# Side-chain changes in a minibinder for Streptomyces phospholipase A2

The target is phospholipase A2 from Streptomyces.

Target sequence: MSSSQRSSTDDHRTRGRFAVKNLYKAIPGAAIAGLMVVTSITPAVADSKVSSEQVSAQVSKSAKLKKMKSITSNSKASTARWFDTYSKKNKPSVKKYKFNWKTDGCSWAPDKIAGGYDFHNPCWRHDFGYRNYKKTVGKTAFRRDHKLRIDKAFLTDMRQVCNWKPWADPYTPAMRKKLKKSCNKTANKYYQAVRSFN

Starting minibinder sequence: MNFFKALPKLIKLNKKDFIKELKKLAKLAGVDEETAKIILEVLKENPDKMSESSKRKIAKDFLSGFEKFAKYLKK

This is the structural model for those sequences.
Amino acid sequence: MSSSQRSSTDDHRTRGRFAVKNLYKAIPGAAIAGLMVVTSITPAVADSKVSSEQVSAQVSKSAKLKKMKSITSNSKASTARWFDTYSKKNKPSVKKYKFNWKTDGCSWAPDKIAGGYDFHNPCWRHDFGYRNYKKTVGKTAFRRDHKLRIDKAFLTDMRQVCNWKPWADPYTPAMRKKLKKSCNKTANKYYQAVRSFN
Amino acid sequence: MNFFKALPKLIKLNKKDFIKELKKLAKLAGVDEETAKIILEVLKENPDKMSESSKRKIAKDFLSGFEKFAKYLKK
């Protein structure tokens, strides 16, 4: 059971807990011949879809873009799929996409906000969107076709962070109410900042 | 600038002066006026009497942010 309790259980951690059971179409083991023939298509292994999927040097650009859209969209479900995909980044089912998972958090601004709020994960998914779309479709097509969605997803992710309760120690309930307001105002400022990025 | 050098002074200030000093440090870090106003509103919700432990935790939380903010503005 996925639990929206994750507001209390994954409040500061990168856990894809609620997605644990929806991936059981895991890659069949395999008929991977251990030999990767990456340069030419050899019909001789056409029967083994797993070997071409699993060891293909080339997930098609279309398949990669479809996966990227699934995990960089502006919804809670897409955010959850991103974390689930990240948790499996070293498994063949995800490694085949050759995603760049690097992040410096919010390298252009503080990621930690007073009261214990942390925008690191919003910034990470945003970095993922920028880095992987630019590499896959180029800067111009990224800005034209994908940037707005990824920036809006960033705002949504930050607002979900701001839905958490700030630290009760040392803050009183009245201070925590204002800290939550401060978190949301900071999220707006960060969203406006990324709108000016290329 | 090492904003944490202000910590020993901050924990000994009364509420009014604690808030005033943190507001000054926010301006030095380059925090914009709207954000500085929000910081003040948060800090005004402090109890009139705060332990040194509470002041230390609050000050560390805010000073960490100021130091990072100033770092990005000086790039």

Every structure and binding outcome here is computed, and none is measured.

## D to L at position 61 and F to L at position 62

In the binder's fourth helix, D61 touches target A114 and hydrogen-bonds to Y171 and the backbone of G115, while binder F62 rests against A114. Does leucine at both positions improve recognition of the target?

No, predicted recognition worsens, and no reliable pose emerges. Leucine cannot make aspartate's side-chain hydrogen bonds, but either change could be responsible.

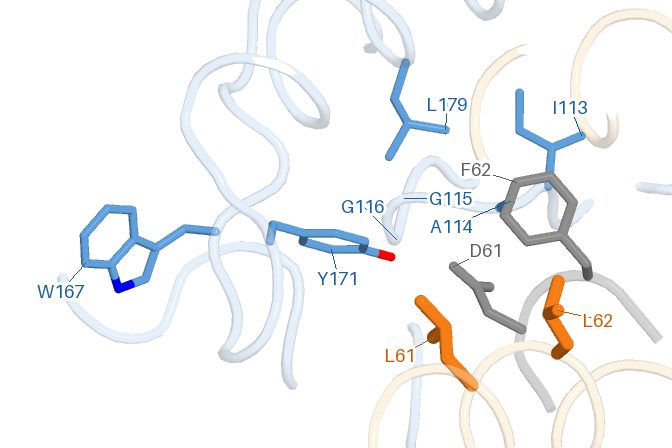
D to L at position 61 and F to L at position 62, with old side chains gray, new ones orange, and target residues including A114, G115 and Y171 blue. Throughout, dashed lines are the polar contacts of just the one model drawn; the discussion ignores those that don't recur across predictions.

## Y to F at position 72

Farther along that helix, binder Y72 lies against target loop residues S107 and A109. How does changing it to phenylalanine affect the bound state?

The modelled bound state is destabilised, and its geometry is uncertain. Only a hydroxyl is removed, which suggests this loop prefers a ring with a polar tip.

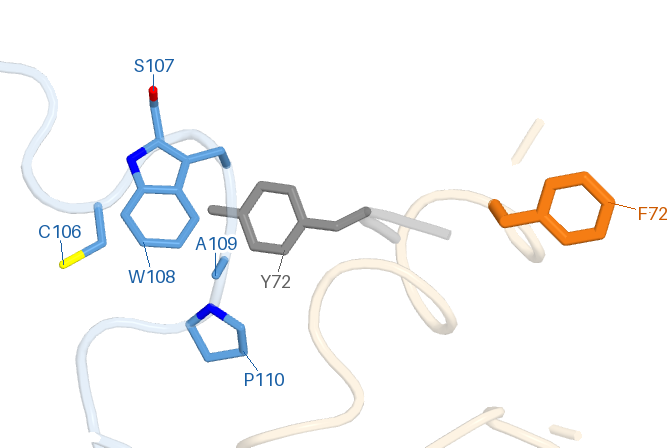
Y to F at position 72, overlaid on the parent's pose beside target S107, W108 and A109.

## V to L at position 42 and N to F at position 46

V42, in the binder's third helix, nestles against target M175, K178 and L179, and binder loop residue N46 also touches M175. Would leucine at 42 with phenylalanine at 46 mature affinity?

No, the pair erodes predicted affinity. The larger side chains may crowd the target helix, though there is no dependable pose to check.

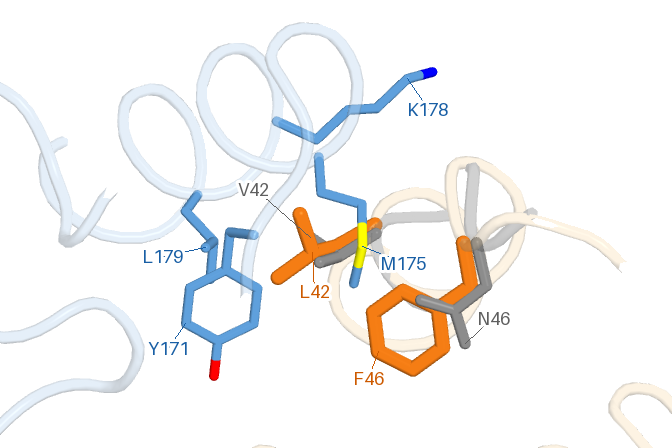
V to L at position 42 and N to F at position 46, placed on the parent's pose near target M175, K178 and L179.

## D to K at position 61 and K to G at position 68

Binder D61 hydrogen-bonds to target G115 and Y171, and K68, on the same binder helix, touches target P110. What do lysine at 61 and glycine at 68 do to binding?

Binding is predicted to weaken, with no clear placement of the binder. Reversing the charge at 61 may disrupt its polar contacts, and glycine may loosen the helix.

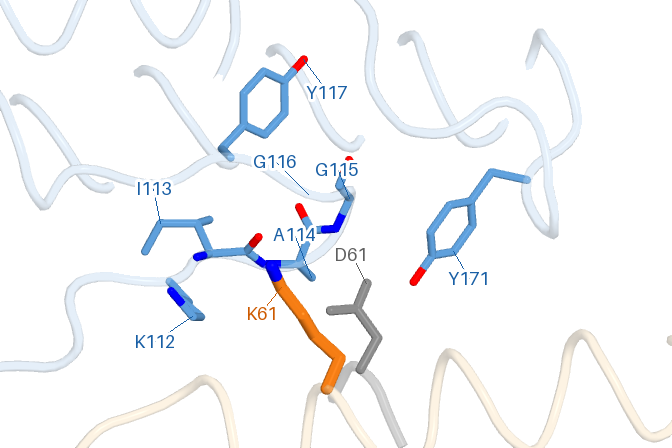
D to K at position 61, overlaid on the parent's pose near target A114, G115 and Y171.

## K to S at position 68

This candidate changes only binder K68, which leans on target P110. Is the serine variant an improvement?

Yes, predicted binding improves, and this becomes the parent. Binder S68 touches target K112 and hydrogen-bonds to the backbone of D111 and K112. The pose shifts, giving binder D61 a backbone-to-backbone hydrogen bond with target G115 and a salt bridge with K165. A short polar side chain probably lets the helix settle against the target loop.

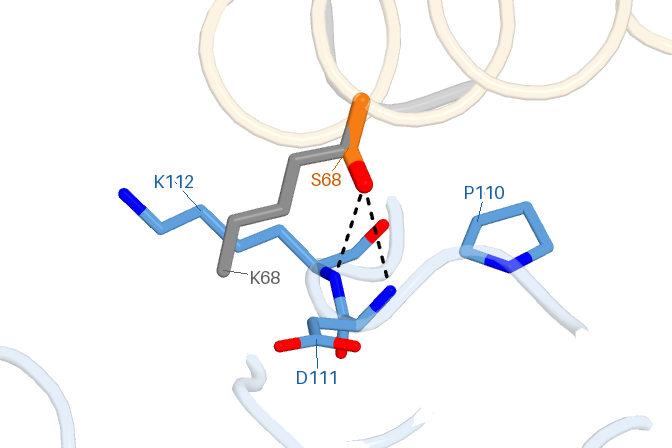
K to S at position 68 beside target P110, D111 and K112, with the old binder overlaid on the new pose.

## I to R at position 38

Binder I38, in the third helix, sits against S182 on a target helix. Does arginine here improve recognition?

No, predicted recognition worsens sharply, leaving no trustworthy pose. A long, positive side chain may be unwelcome near target K178 and K185.

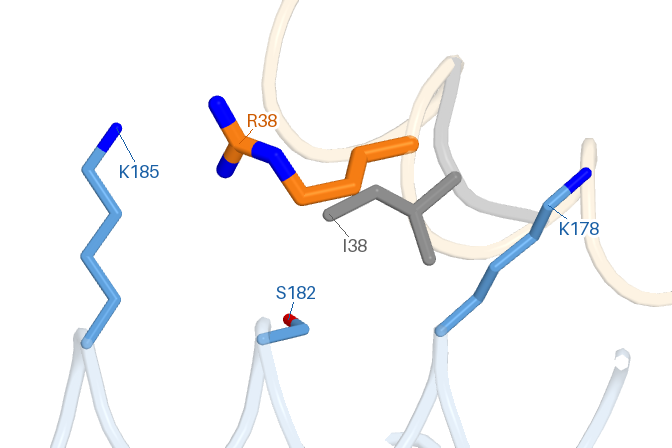
I to R at position 38, placed on the parent's pose near target K178, S182 and K185.

## V to G at position 42 and S to A at position 68

Binder V42 contacts target M175, K178 and L179, while binder S68 bonds to the target backbone at D111 and K112. What impact do glycine at 42 and alanine at 68 have on the bound state?

It is predicted to be less stable, and the new contacts are uncertain. Glycine gives up nonpolar packing and alanine gives up a hydroxyl, so either loss could matter.

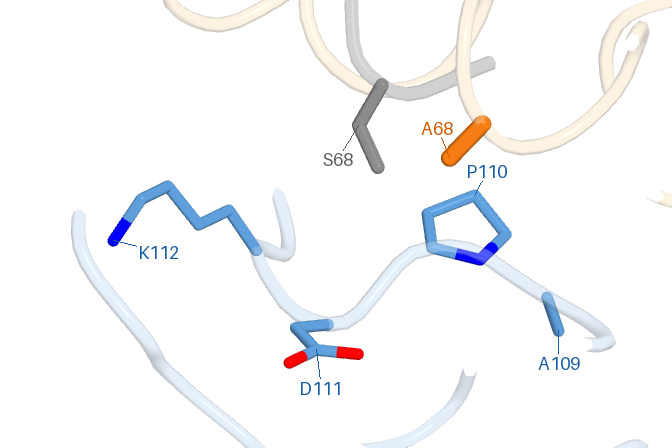
S to A at position 68 beside target P110, D111 and K112.

## F to T at position 66

In the parent, F66 on the fourth helix touches target A114. Would threonine be an affinity-maturing change?

No, computed affinity falls steeply, and the binder cannot be placed reliably. Threonine is smaller, more polar and less suited to helices, so it may cost both packing and support for the fold.

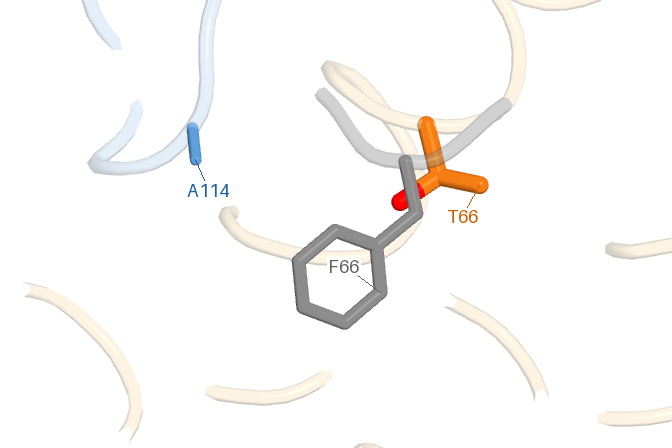
F to T at position 66 beside target A114.

## F to V at position 62 and S to T at position 64

Binder F62 covers target A114 and G115, while binder S64 only grazes target K112. What follows for binding with valine at 62 and threonine at 64?

Predicted binding is about unchanged, and the parent stays. V62 just brushes target Y171, while T64 makes fuller contact with K112. The pose shifts, bringing binder V42 against Y171 and rearranging binder D61's contacts. These gains may offset the lost ring.

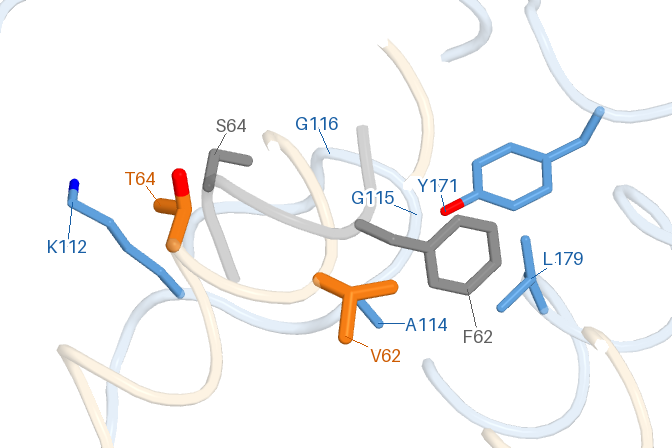
F to V at position 62 and S to T at position 64, near target K112, A114, G115 and Y171.

## N to M at position 46 and K to T at position 57

Binder N46 touches target M175. Binder K57, in the fourth helix, touches target P170 and lies near the like charge of target K165. Does methionine at 46 with threonine at 57 represent an improvement?

Yes, a large predicted improvement, and both changes carry forward. M46 and T57 keep contact with M175 and P170 respectively, while the pose shifts and binder D61 loses its salt bridge to K165. Methionine may better suit its nonpolar partner, and threonine may relieve repulsion, but their contributions cannot be separated.

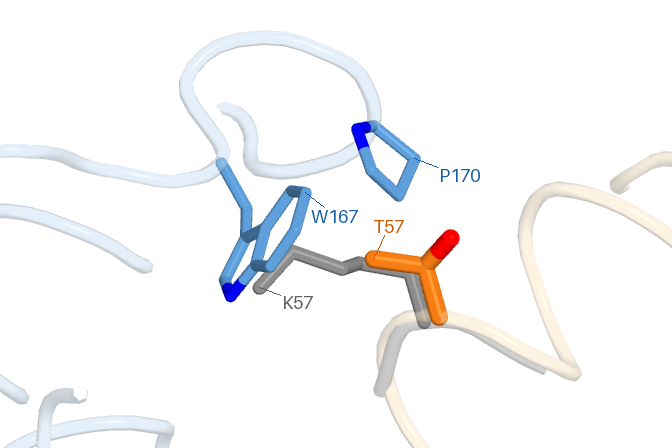
K to T at position 57 near target W167 and P170, with the old binder overlaid on the new pose.

## F to L at position 62

Binder F62 still lies across target A114 and G115. Does leucine alone confer better recognition?

No, modelled recognition is far worse. L62 keeps A114 but loses G115, although binder I58 gains contact with target M175. A flat ring may fit this loop better, and the earlier valine candidate may have been cushioned by its second change or shifted pose.

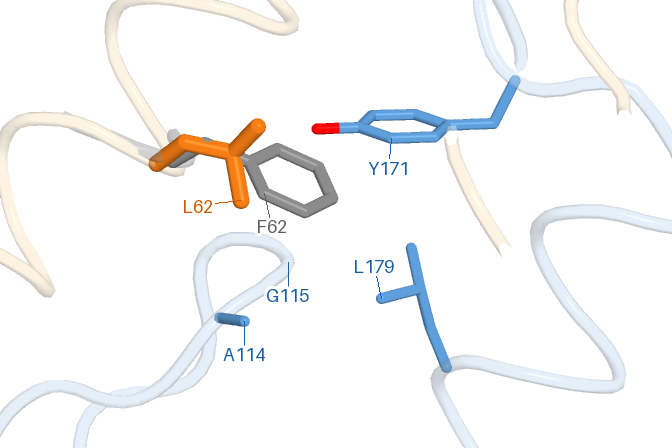
F to L at position 62 near target A114, G115 and Y171.

## D to S at position 61

Binder D61 touches target G115 and G116, bonds backbone to backbone with G115, and hydrogen-bonds to Y171. How does serine alter the bound state?

The computed bound state is destabilised. In a shifted pose, S61 still touches G115 and bonds to Y171, but the backbone bond and G116 contact disappear. Aspartate seems to position the helix better along this loop.

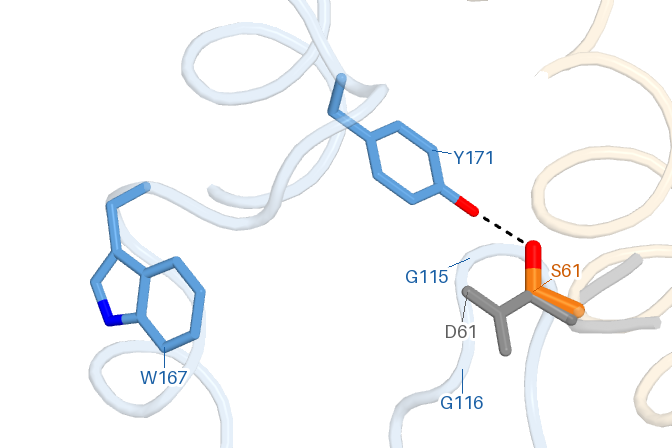
D to S at position 61 near target G115, G116 and Y171.

## F to M at position 69

Binder F69, in the fourth helix, contacts target Y24 and P110. Would methionine mature affinity?

Yes, predicted affinity rises, making this the parent. M69 keeps only the P110 contact, so the contacts do not explain the gain. A flexible side chain might fit the proline more comfortably.

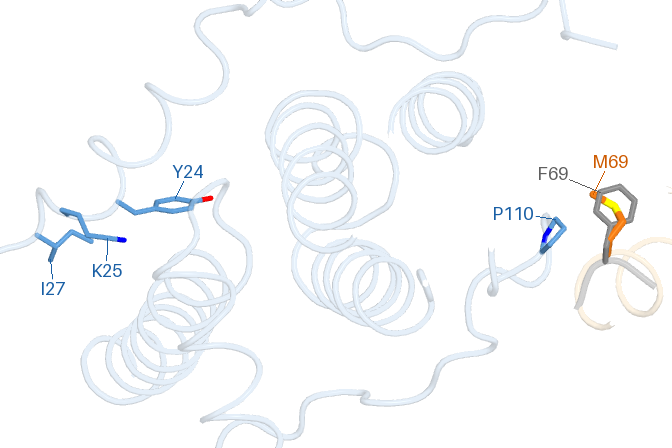
F to M at position 69 near target Y24 and P110.

## E to F at position 45

Binder E45, in the third helix, lies against target A174, M175 and K178. What consequence does phenylalanine have for binding?

Binding is expected to weaken. F45 keeps A174 and K178 but loses M175. The change also removes a negative charge that probably complements K178.

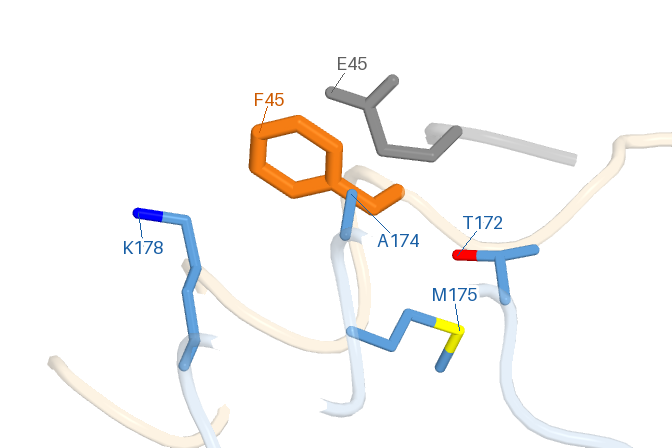
E to F at position 45 near target A174, M175 and K178.

## I to V at position 38 and F to L at position 62

Binder I38 now scarcely reaches target S182, and binder F62 rests on target A114 and G115. Is valine at 38 with leucine at 62 an improvement?

No, it is a large predicted regression. V38 settles against S182, but L62 again loses G115. Leucine is the likelier cause, since it does similar damage alone.

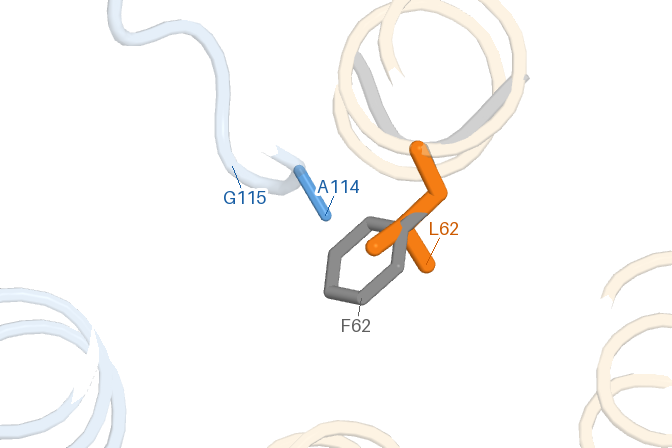
F to L at position 62 beside target A114 and G115, with the old binder overlaid on the new pose.

## What this target wants from a binder

The best design combines N to M at position 46, K to T at position 57, K to S at position 68 and F to M at position 69. Its predicted binding is far better than the starting design's.

Final sequence: MNFFKALPKLIKLNKKDFIKELKKLAKLAGVDEETAKIILEVLKEMPDKMSESSKRTIAKDFLSGFESMAKYLKK

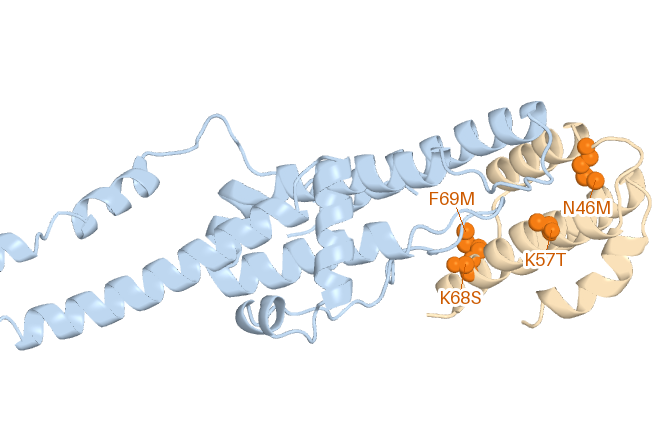
The final complex, with the target pale blue, the binder pale orange and side chains that differ from the start as orange spheres.

Along the target loop from S107 to G116, the predictions favor a mix of backbone hydrogen bonds and close packing. On the binder, that means aspartate at 61, which also bonds to target Y171, a small hydroxyl side chain at 68, and methionine at 69. They also favor keeping phenylalanine at 62 and 66 and tyrosine at 72.

Against target P170 to K185, they favor a compact nonpolar side chain at binder position 42, glutamate at 45, and methionine at 46 paired with threonine at 57. Binder P47 and I58 add packing, and E34 forms a salt bridge with target K185, though no candidate varies these.

The largest predicted penalties argue against arginine at binder position 38, leucine at 62 and threonine at 66. Even a conservative change can be costly here, so the predictions favor preserving the rings at 62, 66 and 72 and keeping positive charge away from target K165, K178 and K185.